# Tuning an antibody against an adenylate-forming enzyme

The target is a class I adenylate-forming enzyme family protein from Bacillaceae, possibly just one domain of it. The binder is an antibody Fv, made of a heavy and a light variable domain.

Target sequence: MDRKKDMINRGGEKVYSVEVENVIYTHPKVLEVAVVGIPDEIFGEMVKAFIVTKENIVLEKDEIIEFTSKQLASYKVPKEIEFVSELPRNPGGKALKNRLKNA

Starting antibody: VH: QVQLQQSGTELVMPGASVKMSCKASGYTFTKYLMHWVKQRPGQGLEWIGSIYPRNGGTSHNEKFKGKATLTVDESSSTAYMQLSSLTSEDSAVYFCSRSLGYYSAFDYWGQGTSVTVSS VL: DIVLTQSPAILSVSPGERVSFSCRASQNIFLSLHWYQQRTNESPRLIIKYALQLVSGIPSRFSGSGSGTDFTLSINSVESEDIADYYCQQSLDAPFTFGGGTKLELK

In silico complex, binder last:
């Protein structure tokens, strides 16, 4: 499956999860990220980021929102951010986004 | 002071197997993926595969399935790669390298293990 | 597989000159492109991640630009320690692939 097919439709606007993930990965405090679309009553889907921080690092949601807003169009900026201790992974080490969407 | 220390040069016969090691220090071994990369003399770099030390799960370049077996020993913070059924095409330098996530850059590299398959 | 094409194969420059390395991807890879330096008899060293981001500890004379399919690594004033092979690598999808490399030489 081509990673480019991992797309979020936010009120008719396409958001490729990899584009958002690439930007968040450049944040010095971020260890891992997975970006998914989750249901939204108004927009159909909205952008949500699941973030694992580096050990012993404090990172606030607003810091990520500010960071991404400087580099991405507003509709691509995560509306929701959840910090997790780890991402669920398949045996090859890829994040299992379907488990994140359905949690 | 992240360090990846690889095992030494291997001189091996065709048809044999070789198992090389990559000992990690200076970071939490189970939080990062370990990758293996092949470089033939005067050639570019080829990704062989990766292993997630937390659960031992692997991902391989299809070209290397059946050739390369990736394992880890969490207690010694060491990743291993075994190459089987060696041919002259397997003569190369093999690097281990680390990444923060599956789709991340390879931020630290071992010094390489040279394998020579002689006739 | 995503193919990365680096050009030229060899760059010959004098110290102090600006140099640019090209990497072209066979399909859109967004910013999922990284640059490595490899000096003779050494392992690769990450210098630019996600096309644009200079890695901590790398001299500021290095920079990266581009997105999508066309990417550039630049050194604004080449020093003798920069003599090496340079590789681009994509991390969009497995198998992760590398370009063929560009060798930087002094005239």
């Amino acid at each position: 499956m081509d990673r480019k097919k991992d797309m979020i439709n936010r009120g008719g606007e396409k958001v490729y999860s990899v584009e958002v993930e690439n930007v968040i990965y450049t944040h010095p405090k971020v260890l891992e990220v997975a970006v998914v679309g989750i249901p939204d009553e108004i927009f159909g889907e909205m952008v949500k980021a699941f973030i694992v921080t580096k050990e012993n690092i404090v990172l606030e949601k607003d810091e990520i929102i500010e960071f991404t807003s400087k580099q991405l169009a507003s509709y691509k900026v995560p509306k929701e951010i959840e910090f997790v201790s780890e991402l669920p992974r398949n045996p090859g080490g890829k994040a299992l986004k379907n488990r994140l969407k359905n949690a | 002071q992240v360090q990846l220390q690889q095992s030494g040069t291997e001189l091996v016969m065709p048809g044999a197997s070789v198992k090389m090691s990559c000992k990690a220090s200076g970071y939490t071994f189970t939080k990062y993926l370990m990758h293996w990369v092949k470089q033939r003399p005067g050639q570019g770099l080829e990704w062989i595969g990766s292993i997630y030390p937390r659960n031992g799960g692997t991902s391989h370049n299809e070209k290397f399935k059946g050739k390369a077996t990736l394992t880890v020993d969490e207690s010694s913070s060491t990743a291993y790669m075994q190459l089987s059924s060696l041919t002259s095409e397997d003569s190369a330098v093999y690097f281990c390298s680390r990444s923060l996530g599956y789709y991340s850059a390879f931020d630290y590299w071992g010094q390489g293990t040279s394998v020579t398959v002689s006739s | 597989d995503i193919v990365l094409t680096q050009s030229p194969a060899i760059l010959s420059v004098s110290p102090g000159e600006r140099v640019s390395f090209s990497c072209r991807a066979s399909q859109n890879i967004f910013l999922s492109l990284h640059w490595y330096q490899q000096r003779t008899n050494e392992s690769p060293r990450l210098i630019i991640k996600y096309a644009l981001q200079l890695v901590s500890g790398i001299p500021s004379r290095f920079s990266g630009s581009g997105s999508g399919t066309d990417f550039t690594l630049s050194i604004n004033s080449v020093e003798s320690e920069d003599i090496a092979d340079y590789y681009c690598q994509q991390s969009l999808d497995a198998p992760f692939t590398f370009g063929g490399g560009t060798k930087l030489e002094l005239k």

Target residues carry no prefix here, while antibody residues take H: for the heavy chain or L: for the light chain. Numbering is sequential along each chain.

The site spans the target's N-terminal Met1 to Lys4, the helical face from Val18 to Thr26, nearby strand residues Tyr16, Leu31 and Glu32, and a loop from Arg89 to Lys94.

All structures and binding effects here are model predictions, not experimental findings. Each trial is made on, and compared with, the current lead, which at first is the starting antibody.

## The heavy chain near Gly93

Trial 1. H:Tyr102, in CDR-H3, packs against Gly93 and Lys94. Does H:p.Tyr102Trp tend to improve or spoil binding?

Result: It tends to spoil predicted binding. Tryptophan keeps Lys94 but loses Gly93, and L:Ser91 drops its backbone hydrogen bond to Arg3. The double ring may be too bulky to sit close to this loop.

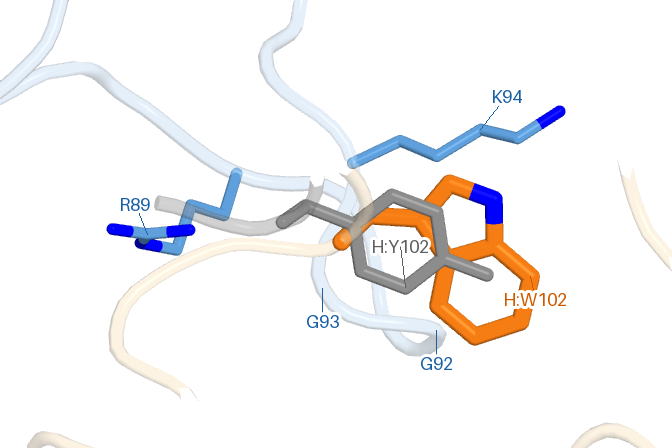
H:p.Tyr102Trp beside target Arg89, Gly92, Gly93 and Lys94, with the old side chain gray, the new one orange and the target blue. Dashes in these pictures mark polar contacts in a single prediction; the text counts only contacts that most of the models share.

Trial 2. In CDR-H1, H:Tyr32 grazes target Leu31, and H:Leu33 brushes Arg89, Gly92 and Gly93. Is the effect of H:p.Tyr32Phe with H:p.Leu33Lys on affinity positive, negative or null?

Result: Strongly negative, by prediction. The antibody no longer settles into a reliable pose. A lysine near Arg89 could bring charge repulsion, but the two swaps cannot be judged separately.

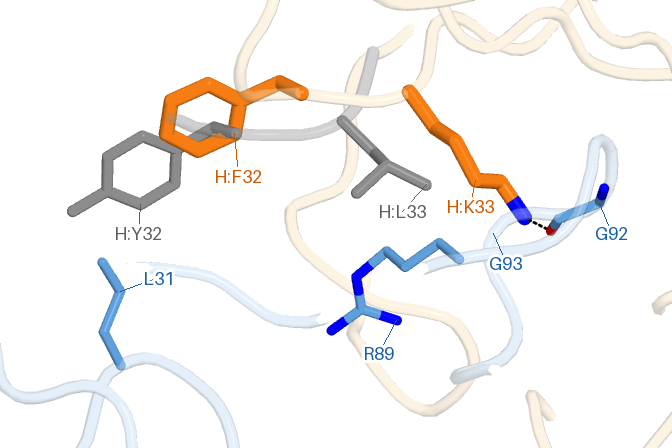
H:p.Tyr32Phe and H:p.Leu33Lys with target Leu31, Arg89, Gly92 and Gly93.

## CDR-L2 and CDR-H2

Trial 3. L:Leu52, in CDR-L2, has no lasting contact with the target. What does L:p.Leu52Ile do to the interaction?

Result: It greatly tightens the modelled interaction and becomes the current lead. Isoleucine packs on Thr26, perhaps because branching nearer the backbone puts nonpolar surface within reach. Meanwhile, the H:Arg54 salt bridge to Glu86 and the L:Leu92 contact with Lys4 disappear, so the contacts hardly explain the size of the gain.

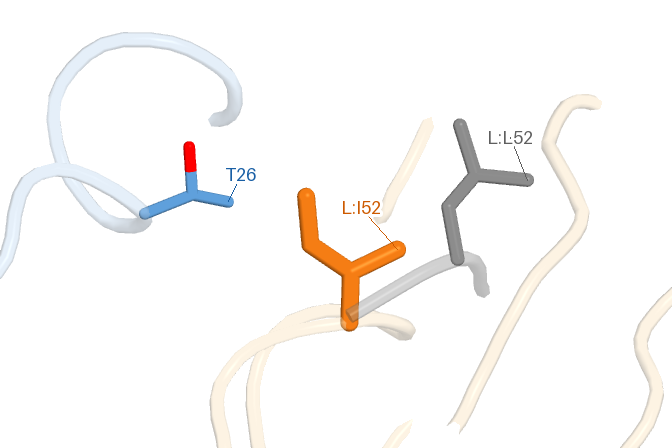
L:p.Leu52Ile with target Thr26.

Trial 4. H:Tyr52, in CDR-H2, lies against Arg89, Pro91 and Gly93. What happens to binding if we introduce H:p.Tyr52Pro?

Result: Predicted binding decreases. Proline reaches only Pro91, and H:Asn55 loses its own contact with that residue. The small ring probably cannot cover the target loop as tyrosine does, and it also constrains the antibody's backbone.

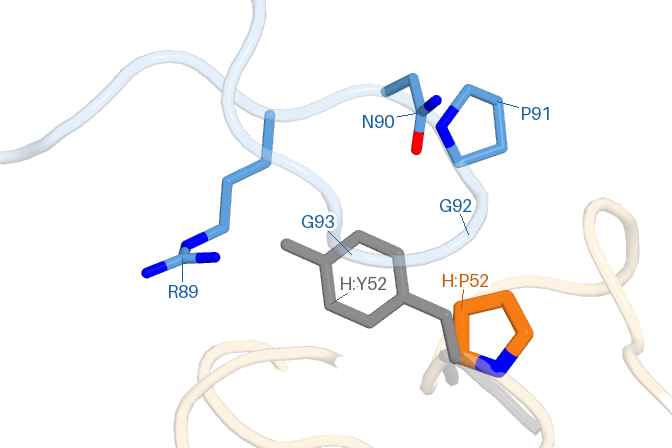
H:p.Tyr52Pro beside the target loop from Arg89 to Gly93.

Trial 5. Further along CDR-H2, H:Asn55 rests on Pro91. Is binding preserved, improved or reduced following H:p.Asn55Ser?

Result: Improved in the prediction, and the swap joins the current lead. Serine keeps the packing and adds a hydrogen bond to the Pro91 backbone. Its shorter side chain seems to put a donor at a suitable distance from the carbonyl.

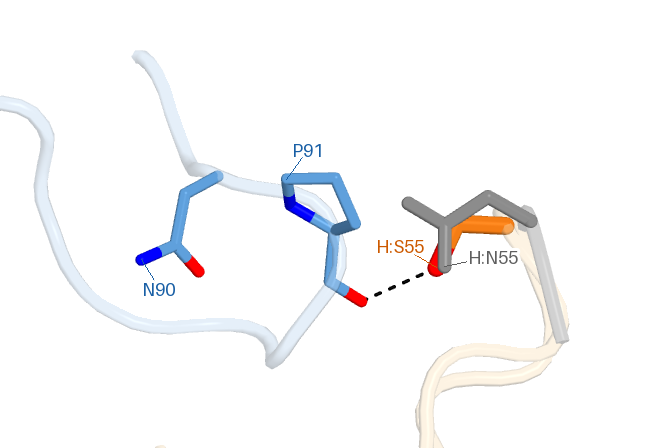
H:p.Asn55Ser with target Asn90 and Pro91.

## CDR-L1 and the heavy-chain loops

Trial 6. H:Tyr52 now covers Arg89, Gly92 and Gly93, while L:Phe30, in CDR-L1, nestles among Lys4, Tyr16, Val18 and Glu19. How does H:p.Tyr52Phe with L:p.Phe30Tyr affect the bound state?

Result: The modelled bound state is greatly destabilised. The pose shifts, neither new ring holds a steady contact, and light-chain hydrogen bonds to Arg3 and Lys4 vanish. One ring loses a hydroxyl and the other gains one; either change could be responsible.

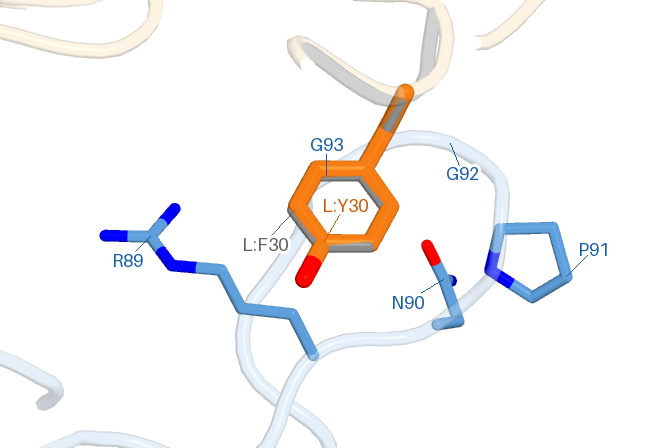
L:p.Phe30Tyr, with the old binder overlaid on the new pose and target Arg89 to Gly93 drawn.

Trial 7. H:Leu100, in CDR-H3, packs on target Leu31 and Glu32 and makes a backbone hydrogen bond to Arg89. L:Ser32, in CDR-L1, hydrogen-bonds to Asn22. Does H:p.Leu100Tyr with L:p.Ser32Gln tend to improve or spoil binding?

Result: The pair tends to spoil predicted binding. Tyrosine retains leucine's contacts, and glutamine holds Asn22 while adding a hydrogen bond to Arg3. However, L:Phe30 trades Lys4 and Tyr16 for Asn22, L:Asn28 releases Lys4, and L:Lys49 comes near the like-charged target Lys54. The extra bulk may displace CDR-L1, though neither swap is isolated.

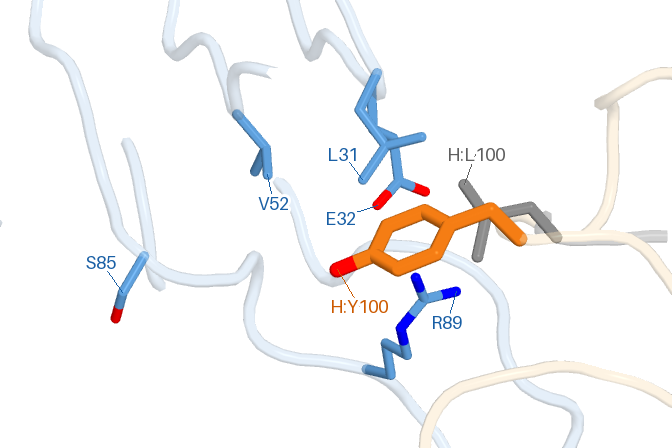
H:p.Leu100Tyr with target Leu31, Glu32 and Arg89.

Trial 8. H:Arg54, in CDR-H2, has no steady target partner in the current lead. Is the effect of H:p.Arg54Pro on affinity positive, negative or null?

Result: The predicted effect is strongly negative. Proline finds no partner either, and distant contacts go: L:Asn28 with Lys4, L:Tyr50 with Asn22 and L:Leu92 with Arg3. Proline may reshape CDR-H2 and tilt the whole antibody, but local contacts offer no explanation.

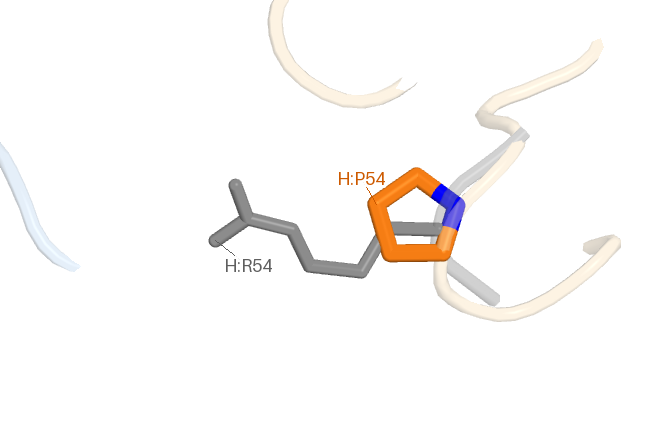
H:p.Arg54Pro, with no target residue close enough to draw.

## Around Arg3 and the helical face

Trial 9. L:Leu92, in CDR-L3, packs on Val18 and makes a backbone hydrogen bond to Arg3. What does L:p.Leu92Ser do to the interaction?

Result: It greatly loosens the predicted interaction, leaving no dependable pose. Serine offers the same backbone groups, so the likelier problem is the loss of a nonpolar side chain against Val18.

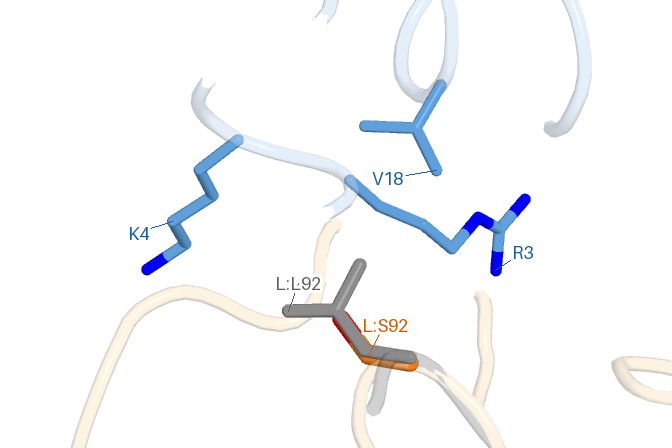
L:p.Leu92Ser overlaid on the earlier pose, with target Arg3, Lys4 and Val18.

Trial 10. H:Tyr103, in CDR-H3, packs against both Arg3 and Lys94. What happens to binding with H:p.Tyr103Gln?

Result: Binding is predicted to decrease. Glutamine only skims Lys94. H:Tyr52 picks up Pro91, but the hydrogen bonds from L:Gln27 to Lys4 and L:Ser91 to Arg3 are lost. An aromatic face probably suits these long, positive side chains better than a flexible amide does.

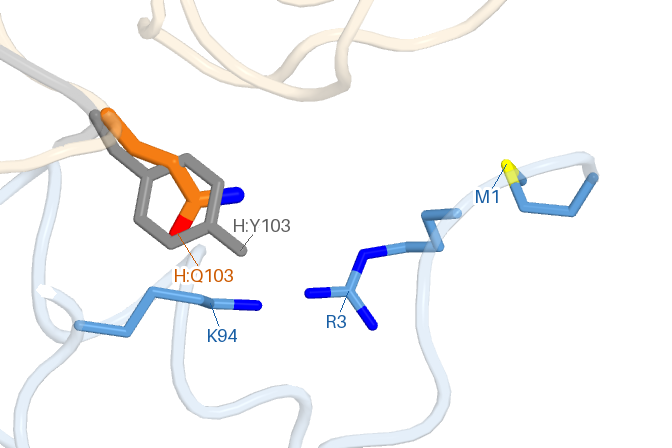
H:p.Tyr103Gln with target Met1, Arg3 and Lys94.

Trial 11. Back at L:Leu92, which touches Arg3 and Val18, is binding preserved, improved or reduced following L:p.Leu92Arg?

Result: Sharply reduced in the model, with no convincing pose. Arginine would put positive charge near Arg3 and Lys4. Since small, neutral serine also fares badly, the shared cause is plausibly the loss of leucine's hydrophobic fit.

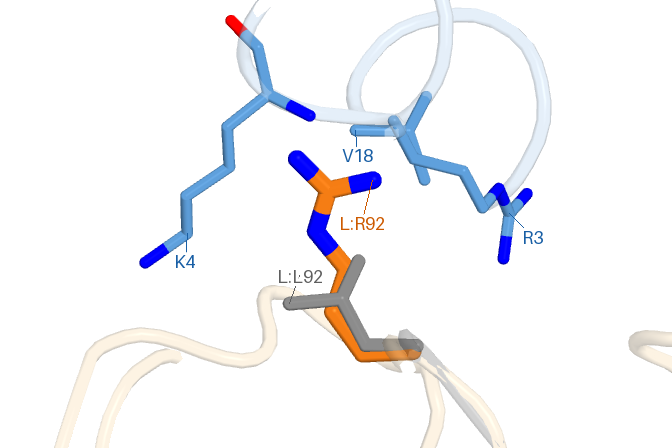
L:p.Leu92Arg overlaid on the earlier pose, with target Arg3, Lys4 and Val18.

Trial 12. L:Tyr50, in CDR-L2, leans on Asn22 and Tyr25. How would you characterise the impact of L:p.Tyr50Leu on the bound state?

Result: Its predicted stability is essentially unaltered, and the current lead keeps tyrosine. Leucine holds Tyr25 and exchanges Asn22 for Thr26, while L:Leu92 loses its backbone bond to Arg3. Nonpolar coverage of the helix seems enough here, with or without a ring.

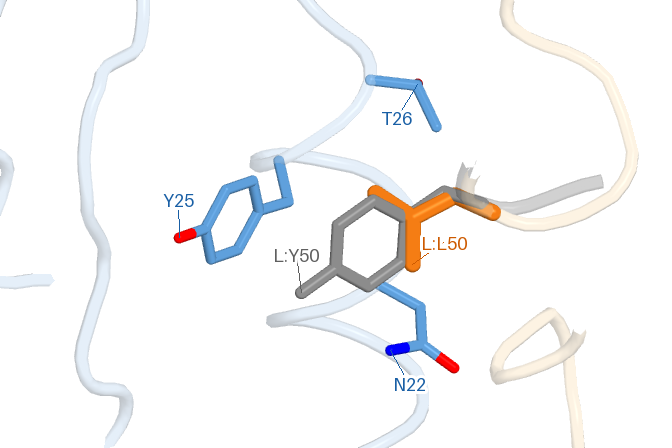
L:p.Tyr50Leu with target Asn22, Tyr25 and Thr26.

Trial 13. H:Tyr103 spans Arg3 and Lys94, and L:Phe30 contacts Lys4, Tyr16, Val18 and Glu19. Does H:p.Tyr103Thr with L:p.Phe30Leu tend to improve or spoil binding?

Result: It spoils predicted binding badly, and no trustworthy pose emerges. Both swaps replace a broad ring with a smaller side chain, probably leaving gaps. Their shares of the loss are unknown.

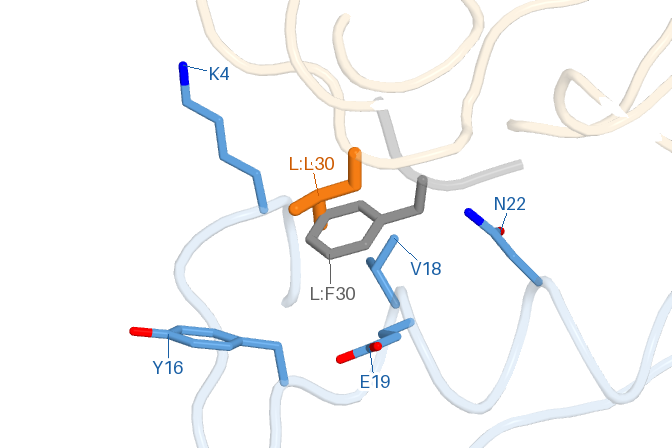
L:p.Phe30Leu with target Lys4, Tyr16, Val18, Glu19 and Asn22.

## CDR-H3 and the light chain along the helix

Trial 14. H:Ser104, in CDR-H3, just reaches Tyr25, and L:Gln53, in CDR-L2, packs on Thr26. Is the effect of H:p.Ser104Asn with L:p.Gln53Leu on affinity positive, negative or null?

Result: Positive in the prediction, so both swaps enter the current lead. Leucine covers Thr26 and Pro28, asparagine lightly touches Tyr25 and target Leu31, and H:Tyr102 gains a backbone-to-backbone hydrogen bond with Gly93. Leucine plausibly suits proline's nonpolar ring, but the credit belongs to the pair.

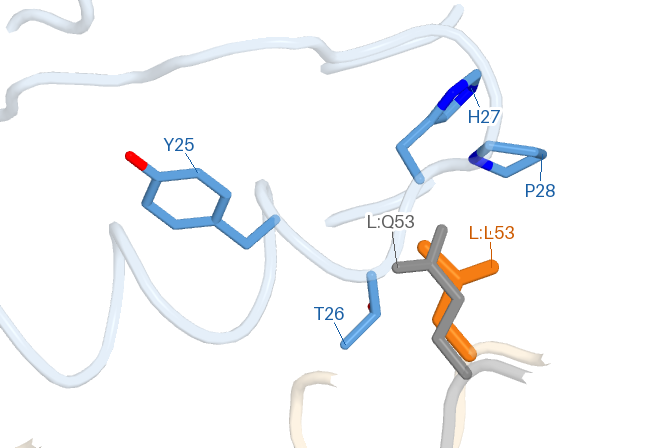
L:p.Gln53Leu with target Tyr25, Thr26, His27 and Pro28.

Trial 15. H:Tyr102 now bonds to the Gly93 backbone and packs on Lys94. What does H:p.Tyr102His do to the interaction?

Result: Nothing notable; the modelled interaction holds, and tyrosine stays. Histidine reproduces both contacts, suggesting that a single flat ring is enough and tyrosine's hydroxyl is dispensable.

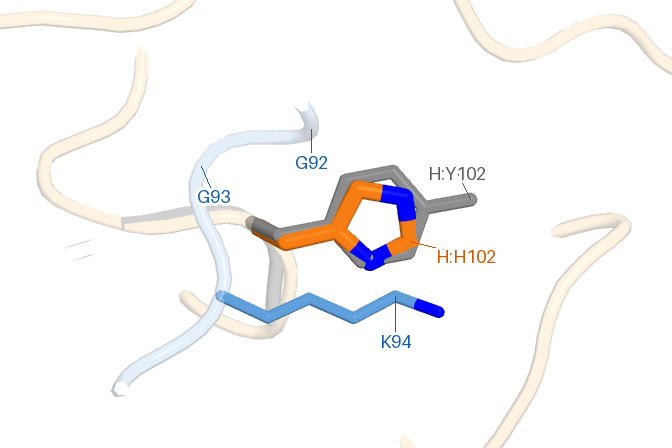
H:p.Tyr102His with target Gly92, Gly93 and Lys94.

Trial 16. Starting again from H:Tyr102 and its hold on Gly93 and Lys94, what happens to binding with H:p.Tyr102Gln?

Result: Computed binding decreases. Glutamine still packs on Lys94, but the backbone bond to Gly93 goes, as does the H:Leu33 contact with Gly93. Taken with tryptophan and histidine, this suggests that a modestly sized ring best seats the backbone against the target loop.

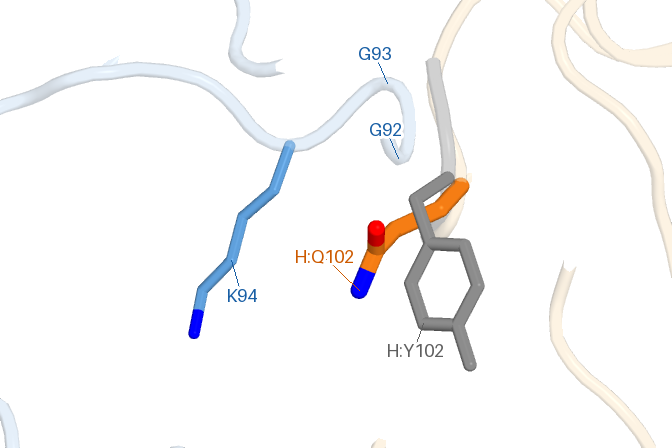
H:p.Tyr102Gln with target Gly92, Gly93 and Lys94.

Trial 17. L:Leu31, in CDR-L1, packs on Asn22 and Val23 and makes a backbone hydrogen bond to Asn22. Is binding preserved, improved or reduced following L:p.Leu31Glu?

Result: Greatly reduced, according to the model, which finds no secure pose. A carboxylate is likely a poor partner for nonpolar Val23, and nearby Glu19 could repel it.

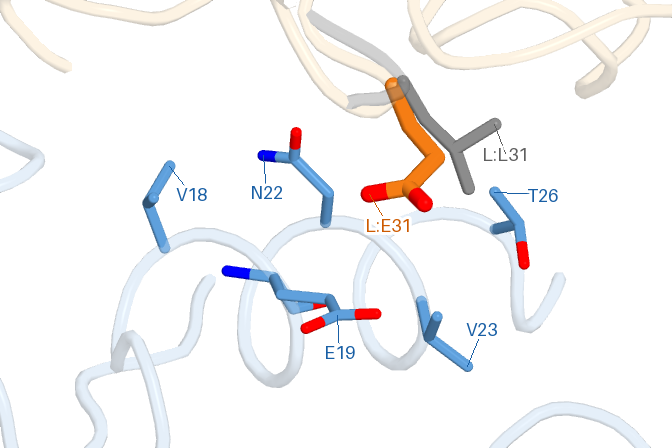
L:p.Leu31Glu overlaid on the earlier pose, with target Glu19, Asn22 and Val23.

Trial 18. L:Ile29, also in CDR-L1, makes only glancing contact with Asn22. How does L:p.Ile29Val affect the bound state?

Result: Its predicted stability is about the same, so isoleucine remains. Valine touches Asn22 just as lightly, suggesting that the missing methyl matters little. H:Asn104 gains a hydrogen bond to Tyr25 without a clear benefit.

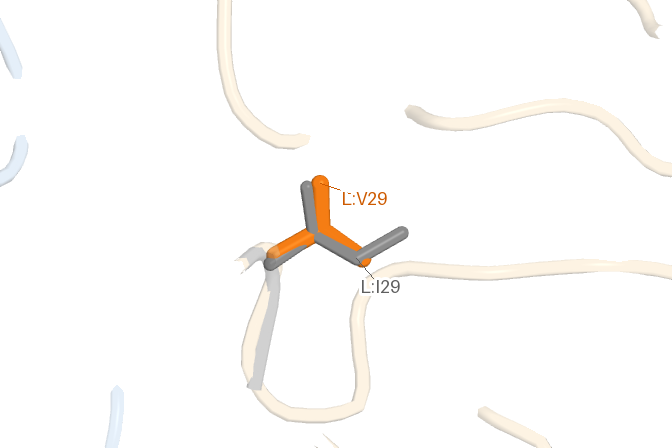
L:p.Ile29Val, with no target residue near enough to draw.

## The whole interface

The best design is the lead from trial 14, carrying L:p.Leu52Ile, H:p.Asn55Ser, H:p.Ser104Asn and L:p.Gln53Leu. It is predicted to bind far better than the starting antibody, with a confidently modelled interface.

Final antibody: VH: QVQLQQSGTELVMPGASVKMSCKASGYTFTKYLMHWVKQRPGQGLEWIGSIYPRSGGTSHNEKFKGKATLTVDESSSTAYMQLSSLTSEDSAVYFCSRSLGYYNAFDYWGQGTSVTVSS VL: DIVLTQSPAILSVSPGERVSFSCRASQNIFLSLHWYQQRTNESPRLIIKYAILLVSGIPSRFSGSGSGTDFTLSINSVESEDIADYYCQQSLDAPFTFGGGTKLELK

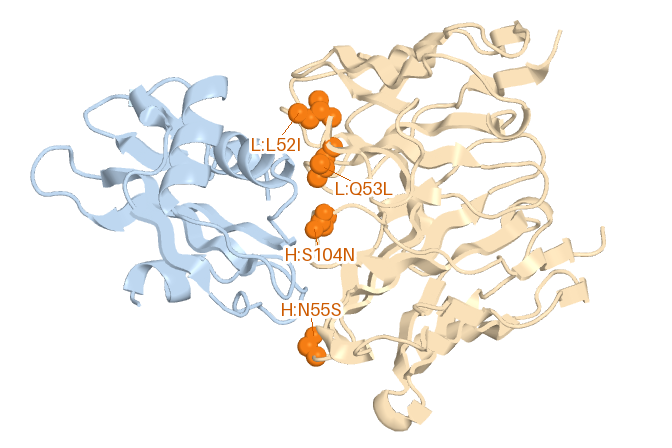
The final complex, with the target pale blue, the antibody pale orange and the side chains that differ from the start as orange spheres.

## What this target wants

Along the helical face, the predictions favor nonpolar light-chain side chains: L:Leu92 on Val18, L:Leu31 on Asn22 and Val23, and L:Ile52 on Thr26. L:Leu53 extends this coverage to Pro28, though it is tested only alongside H:Asn104. L:Phe30 sits among Lys4, Tyr16, Val18 and Glu19 and looks worth keeping, although both its replacements come paired with other swaps. Position L:50 accepts tyrosine or leucine, and L:29 isoleucine or valine. Hydrogen bonds from CDR-L1 and CDR-L3 to Arg3, Lys4 and Asn22 complete this side.

At the Arg89 to Lys94 loop, the predictions favor heavy-chain rings: H:Tyr52 across the loop, tyrosine or histidine at H:102, and H:Tyr103 between Arg3 and Lys94. A short hydrogen-bond donor, H:Ser55, suits the Pro91 backbone, while H:Leu100 covers target Leu31 and Glu32.

They disfavor polar or charged replacements for L:Leu92, glutamate at L:31, proline at H:52 or H:54, tryptophan at H:102, and glutamine at H:102 or H:103. Added contacts alone are a poor guide, and the favored swaps are modest ones at the edges that leave the central packing intact.